User: The target is a general stress protein with an FMN-binding split barrel domain, from Phenylobacterium sp.: MTKASNNGEAVQKLLWGAIAERGAGMLSLTKSGLHAQPMLAIAERRCNRLWFVARRDSELAREIGDGGCCAFVYQDGDLMASISGALHLAEDRHRLARYWSAKVAAWAPEGPKDPRLTLLRMDCVDAEVWLAGFGLSKFVWEIAGPGGRPQPLLDLADRAHATLH

The starting nanobody is: QVQLVESGGGLAKPGGSLRLSCVATGTSSRLIILGWYRQAPGKDRELVAEILLRDRTNYADSVKGRFTISRDDAKNAVYLQMSDLKSEDTAVYYCNINIVQRRGGDYVVDEYWGQGTRVTVSS

The two are predicted to dock like this:
């Protein structure tokens, strides 16, 4: 029997898999007085991005400006996470059409061709992930490494226990 | 200390069935990802099936519809029901279990591997 620590791979698999299946959560801008908004996240794991369909005339979309620090707070059963990153308006009608699904339609009844809809792109930077149940198991995950590239969680776990949140 | 006890391998004919079992002993900690990998001679080890929290499952395309993974948390066990076996399924099958453990006031995920059980499918 061989033992190894793999905090990053296991935790990332749990988090991205859960979001891909049930992506509802609460999205906020760090320096805004606006309360966190319910949003459906569409996961793009390869690039560590979350995408959201939103109205361009919403207060959230107007407050983003040139981009803004944000958090996406997420829960699926015992799995809980706070993902931090940067949020941008991303006018991309081809991607909106490609991402359109029954799940998205339930959150955006205007339909995929309504010009009031746009995409928000969250470039994920870090996360804290908890597994509730028999106490709270906390995992810290640095998503963006040097140059904005993902890093293995084993490296991040060593750093994460020393990192301020 | 954690030990994985694998059983259920052996010889089968094409179209037959086998059930692999793996039990984790020496832990009361939470098992979060349990699965089976296989390695055929001359090939890389590949994921066959895994079961995650809330019973989410992933299967290799080559086994979808023929293999079923399940877990029994009361026994700390994971099972692979293999049906409609093919010669291509011949390999050593390894149990893989990920466990949340507490070390030094922190939580980590440790990965454990079984020693392997041989499955041979031949006429």
């Amino acid at each position: 029997m061989t033992k190894a620590s793999n905090n990053g791979e296991a935790v990332q698999k749990l988090l991205w898999g859960a979001i891909a299946e049930r992506g509802a959560g609460m999205l906020s801008l760090t320096k805004s007085g606006l309360h966190a908004q319910p949003m459906l996240a569409i996961a793009e794991r390869r690039c560590n991005r979350l995408w959201f369909v939103a109205r361009r005339d919403s207060e959230l979309a107007r407050e983003i400006g040139d981009g803004g620090c944000c958090a996406f707070v997420y829960q699926d059963g015992d799995l809980m996470a706070s993902i931090s990153g940067a949020l941008h308006l991303a006018e991309d009608r081809h991607r909106l059409a490609r991402y359109w699904s029954a799940k998205v339609a339930a959150w955006a009844p205007e339909g995929p061709k309504d010009p009031r809809l746009t995409l928000l792109r969250m470039d994920c930077v870090d996360a804290e992930v908890w597994l509730a149940g028999f106490g709270l198991s906390k995992f810290v995950w640095e998503i963006a490494g040097p140059g904005g590239r993902p890093q293995p969680l084993l490296d991040l776990a060593d750093r994460a226990h020393a990192t301020l949140h | 200390q954690v030990q994985l006890v694998e059983s259920g391998g052996g010889l089968a004919k094409p179209g037959g069935s086998l059930r692999l079992s793996c039990v984790a002993t020496g832990t009361s900690s939470r098992l979060i990802i349990l699965g089976w990998y296989r390695q055929a001679p001359g090939k890389d080890r590949e994921l066959v099936a895994e079961i995650l929290l809330r019973d989410r499952t992933n299967y290799a395309d080559s086994v979808k519809g023929r293999f079923t993974i399940s877990r029994d948390d009361a026994k700390n066990a994971v099972y692979l029901q293999m049906s409609d076996l093919k010669s291509e399924d011949t390999a050593v099958y390894y149990c893989n279990i990920n466990i949340v453990q507490r070390r030094g006031g922190d939580y980590v995920v440790d990965e454990y591997w079984g020693q392997g059980t041989r499955v041979t499918v031949s006429s």

How does it sit, numbering each chain sequentially?

Advisor: CDR1 and CDR2 cover a target helix around Leu14, with binder arginines reaching the target's Glu21, Asp76 and Asp78. CDR3 follows the target's N-terminus and the strand carrying Phe139. All structures and effects on binding here are computed from a model's assessment of the interface, not measured. Each step mutates the parent, the best design so far.

User: What do Arg30→Tyr and Leu53→Trp do?

Advisor: Computed binding goes down sharply. In the parent, Arg30 forms a salt bridge with target Asp78, and Leu53 rests on target Leu14. The mutant cannot be placed reliably, so contacts cannot show which mutation is responsible.

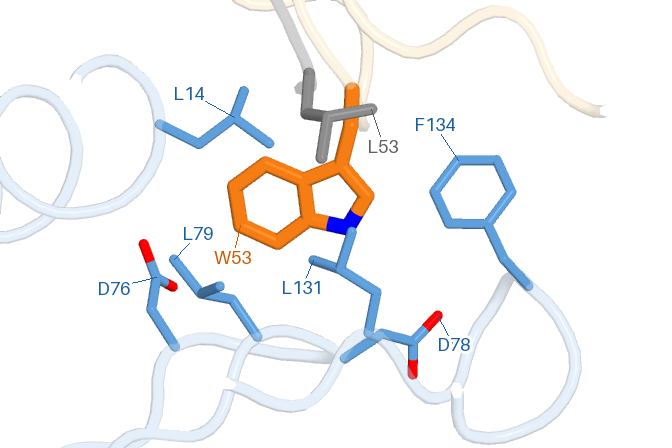
Leu53→Trp near target Leu14, Asp78 and Leu131, with the old side chain gray, the new one orange and target residues blue. These views use one predicted model apiece and draw its polar contacts as dashes; the description keeps to bonds found in a majority of the models.

User: And Ile33→Val?

Advisor: It scores about level with the parent, so isoleucine stays. Both side chains touch target Ala10 and Leu14, suggesting that the extra methyl group matters little.

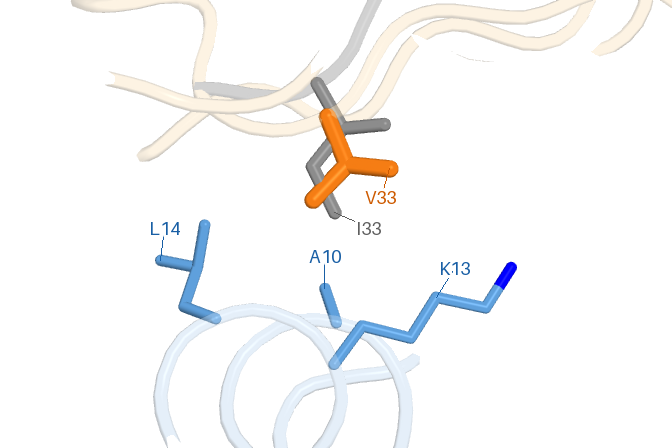
Ile33→Val beside target Ala10, Lys13 and Leu14.

User: What about Gln101→Arg with Tyr107→Asp?

Advisor: Computed binding goes up, and both carry forward. Binder residue 107 shifts from target Leu136 and Ser137 to Ser137 and Phe139. Gln101 only grazes target Lys3, and arginine puts a like charge near it. Aspartate therefore seems the likelier contributor, though this step cannot separate them.

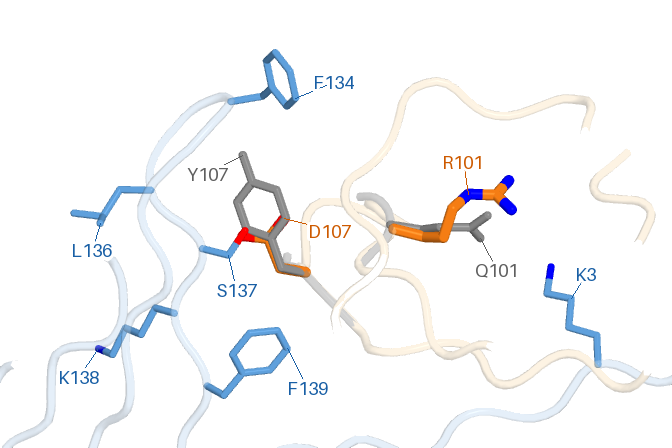
Tyr107→Asp and Gln101→Arg with target Lys3, Ser137 and Phe139.

User: How does Arg30→Glu fare?

Advisor: It scores below the parent and is dropped. Arginine pairs with target Asp78 and hydrogen-bonds to the backbone of target Ala132. Glutamate loses both interactions and probably repels the aspartate.

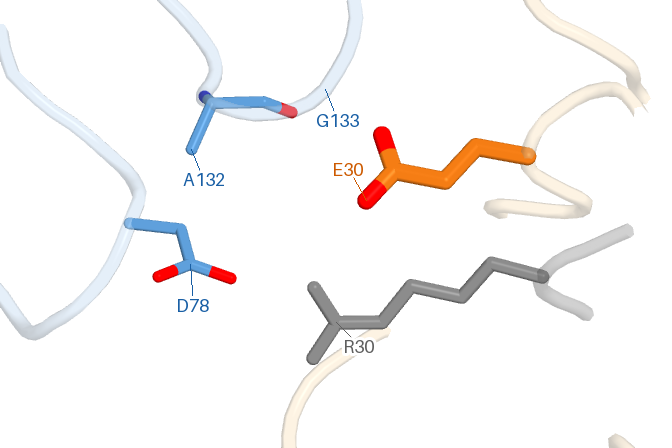
Arg30→Glu near target Asp78 and Ala132.

User: And Arg56→Ile?

Advisor: This scores above the parent and replaces it. Isoleucine in CDR2 still lies against target Ala18 and Glu21, but gives up salt bridges to Glu21 and Asp76. A compact hydrophobic group may suit this helix surface better, and removing positive charge near target Arg22 may help.

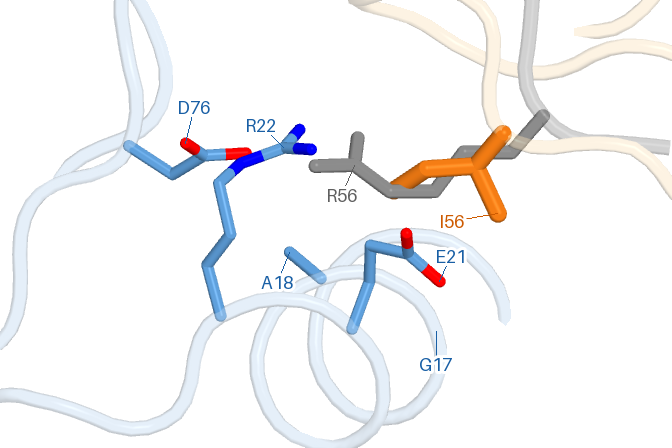
Arg56→Ile beside target Ala18, Glu21 and Arg22.

User: What happens with Leu52→Val and Arg103→Gln?

Advisor: Computed binding goes down, so neither is kept. Valine retains contact with target Lys13 and adds Leu14, while residue 103 has no lasting partner either way. Elsewhere, binder Asp55 gains a salt bridge to target Arg22, but Ile33 loses packing against target Leu14, as does Arg54 against target Arg22 and Asp76. Those losses may outweigh the gains.

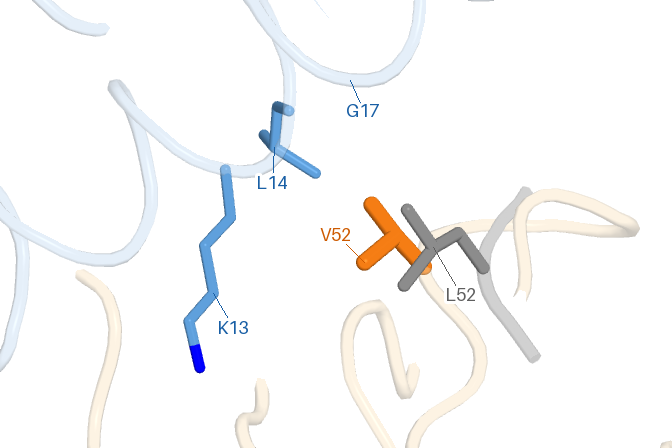
Leu52→Val near target Lys13, Leu14 and Gly17.

User: Val109→Ile?

Advisor: Computed binding is essentially unchanged, and valine stays. Both residues nestle against target Asn7, Ala10 and Phe139. Isoleucine adds a backbone hydrogen bond with target Asn6, without evident benefit.

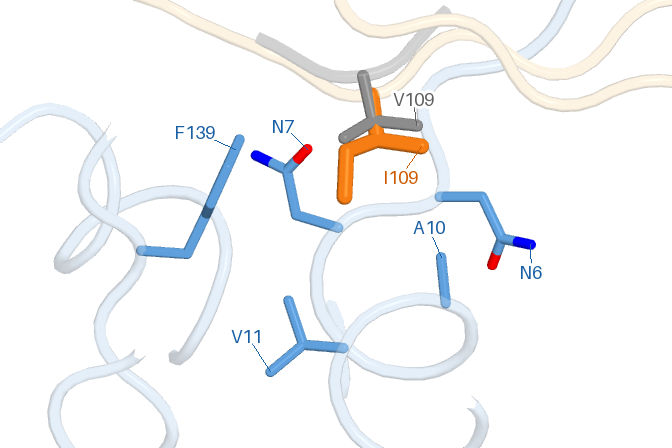
Val109→Ile among target Asn6, Asn7, Ala10 and Phe139.

User: What about Ser29→Gly?

Advisor: It scores about the same and is not adopted. Neither residue holds a contact with the target from this CDR1 position, which probably explains the indifference.

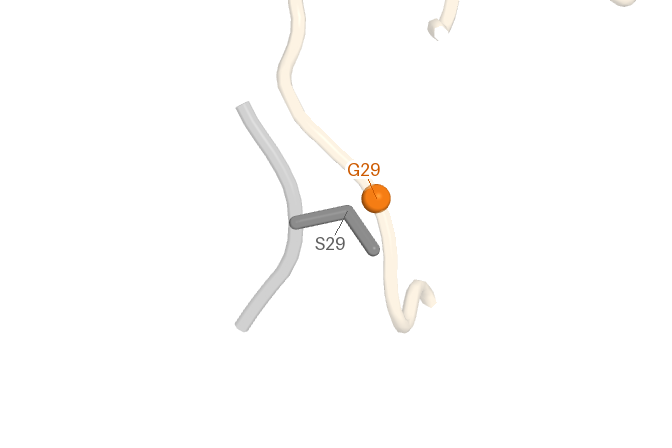
Ser29→Gly, with no target residue close enough to draw.

User: And Ile32→Thr?

Advisor: Computed binding goes up, making this the new parent. Both side chains meet target Leu14, so the contacts do not explain the gain. Threonine keeps a branched shape while being smaller and more polar.

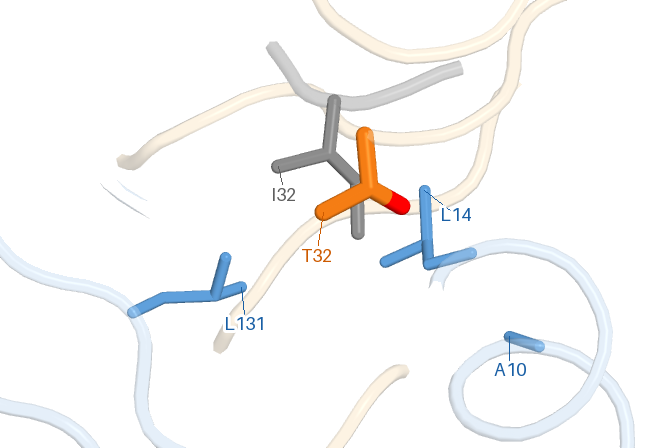
Ile32→Thr near target Ala10, Leu14 and Leu131.

User: How does Glu111→Tyr do?

Advisor: It scores below the parent and is discarded. Glutamate only skims target Thr2, Lys3 and Ala4, whereas tyrosine lies along Ala4, Ser5 and Asn6, with a backbone hydrogen bond to Ala4. The closer contact leaves the decline unexplained, although losing negative charge near target Lys3 might matter.

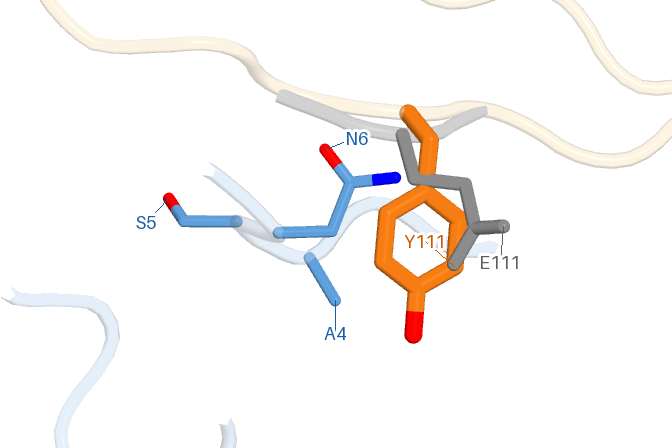
Glu111→Tyr beside target Ala4, Ser5 and Asn6.

User: Arg54→Thr?

Advisor: Computed binding goes down, so arginine stays. Threonine touches target Leu79 and hydrogen-bonds through its backbone to target Arg22, but the salt bridge to target Asp76 disappears. That pairing seems worth the cost of placing arginine near Arg22.

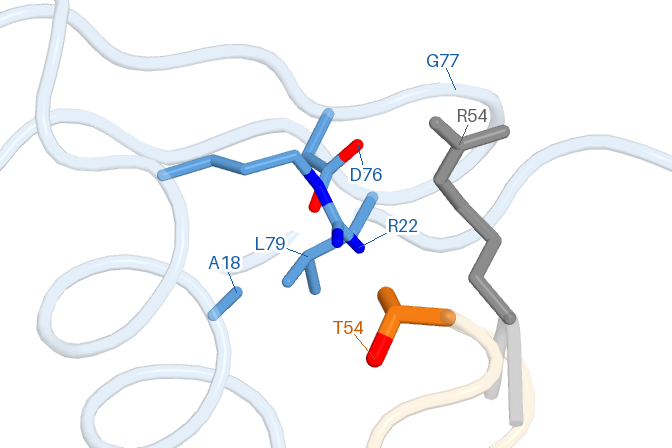
Arg54→Thr near target Arg22, Asp76 and Leu79.

User: What about Ile56→Arg with Asp107→Tyr?

Advisor: The pair scores far below the parent and is rejected. Both restore starting residues. Arg56 regains its salt bridge to target Glu21 but sits near the positive Arg22. Tyr107 still touches target Ser137 and Phe139, yet lacks aspartate's hydrogen bond to the Lys138 backbone. Either mutation could contribute.

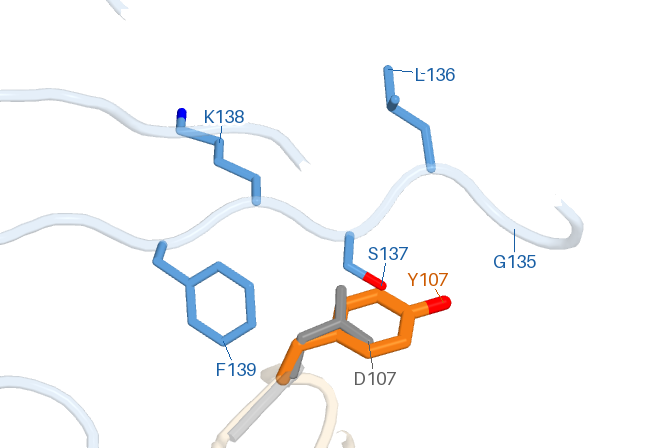
Asp107→Tyr beside target Ser137, Lys138 and Phe139.

User: And Asp107→Glu with Val109→Trp?

Advisor: Computed binding goes down, and the parent stands. Glutamate bonds to the target backbone at Gly135 instead of Lys138. Tryptophan reaches target Val11, Leu14 and Leu131 but loses the backbone hydrogen bond to Asn7. Both positions, along with binder Val100, let go of target Phe139, suggesting that the added bulk displaces CDR3.

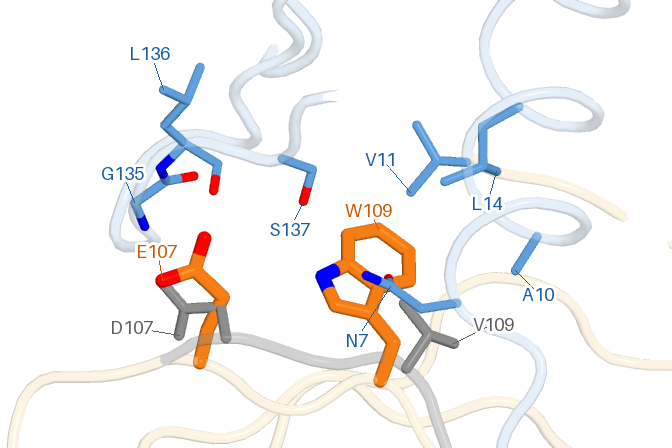
Val109→Trp and Asp107→Glu with target Asn7, Ala10, Leu14 and Gly135.

User: Asp106→Asn?

Advisor: It scores roughly even with the parent, which is retained. Neither residue has a consistent target partner here, so this CDR3 charge appears dispensable.

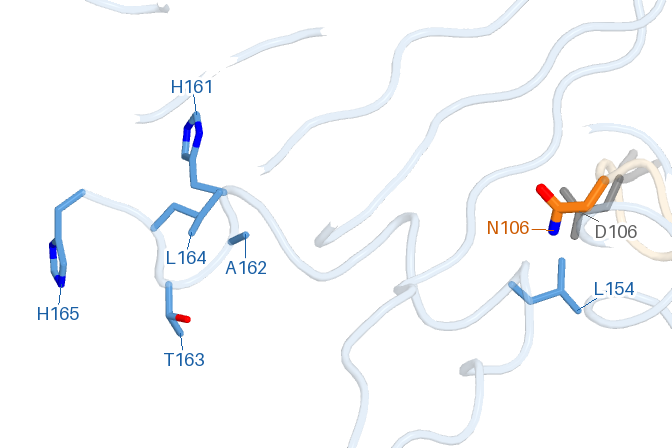
Asp106→Asn near target Leu154 and His161.

User: What does Asp107→Lys do?

Advisor: It scores below the parent, so aspartate remains. Lysine keeps contact with target Ser137 but loses Phe139 and the Lys138 backbone bond, and binder Val100 also leaves Phe139. A short hydrogen-bond acceptor probably fits this strand better than a long, positive donor.

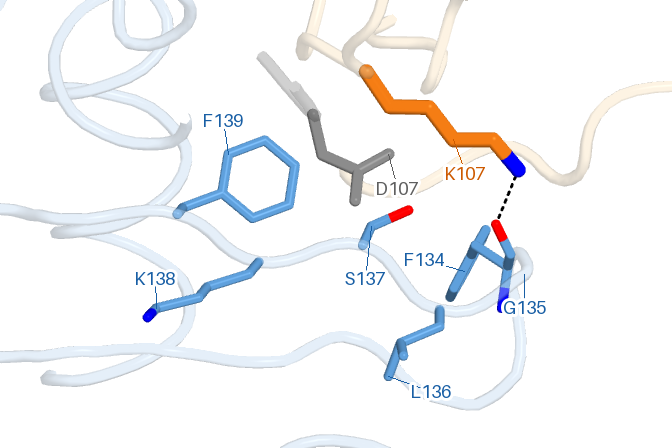
Asp107→Lys beside target Ser137, Lys138 and Phe139.

User: And Thr32→Ser?

Advisor: Computed binding goes down, and threonine is kept. Threonine sits against target Leu14, which serine hardly reaches. Both carry a hydroxyl, so the missing methyl group is the likely cause.

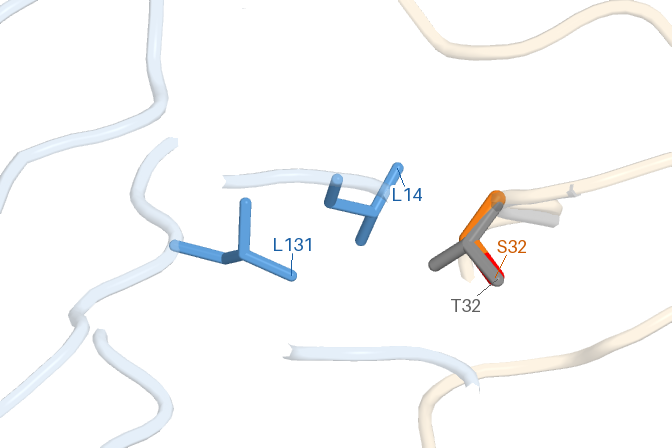
Thr32→Ser near target Leu14 and Leu131.

User: What about Ser29→Val with Val109→Asn?

Advisor: This scores far below the parent and is dropped. In the parent, Ser29 merely brushes target Phe134, while Val109 fits against target Ala10 and Phe139. A polar amide may suit that hydrophobic patch poorly, but the mutant has no dependable modelled placement, and neither mutation is isolated.

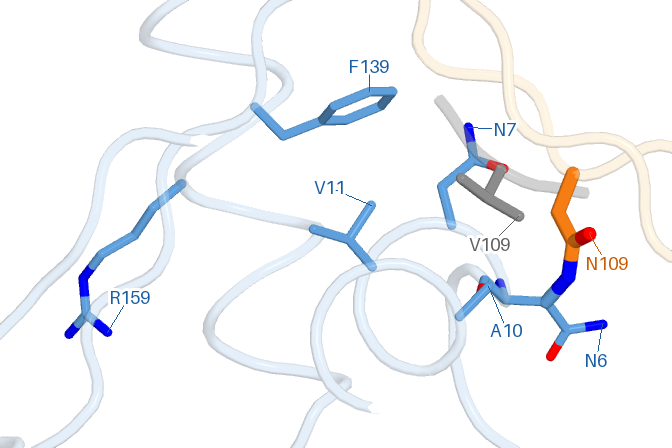
Val109→Asn near target Asn7, Ala10 and Phe139.

User: Which design comes out best?

Advisor: The one carrying Ile32→Thr, Arg56→Ile, Gln101→Arg and Tyr107→Asp scores far above the start, with a confidently predicted interface: QVQLVESGGGLAKPGGSLRLSCVATGTSSRLTILGWYRQAPGKDRELVAEILLRDITNYADSVKGRFTISRDDAKNAVYLQMSDLKSEDTAVYYCNINIVRRRGGDDVVDEYWGQGTRVTVSS

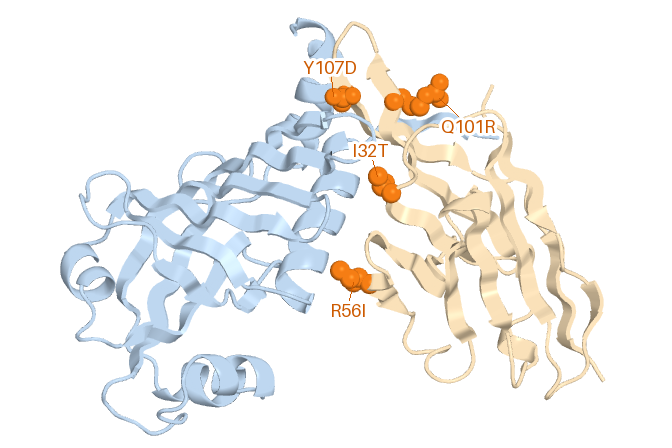
The final complex, with the target pale blue, the binder pale orange and side chains that differ from the start as orange spheres.

User: What does this target want from a binder?

Advisor: The predictions favor arginines at binder positions 30 and 54, paired with target Asp78 and Asp76. Along the target helix, they favor threonine at 32 against Leu14, isoleucine or valine at 33 against Ala10 and Leu14, and isoleucine at 56 against Ala18 and Glu21. In CDR3, they favor aspartate at 107, bonded to the target's Lys138 backbone, and valine or isoleucine at 109 against target Ala10 and Phe139.

They argue against giving up either arginine, trimming 32 to serine, or placing lysine at 107 or tyrosine at 111. Bulky or polar residues at 109 also look risky, though that evidence comes only from paired mutations.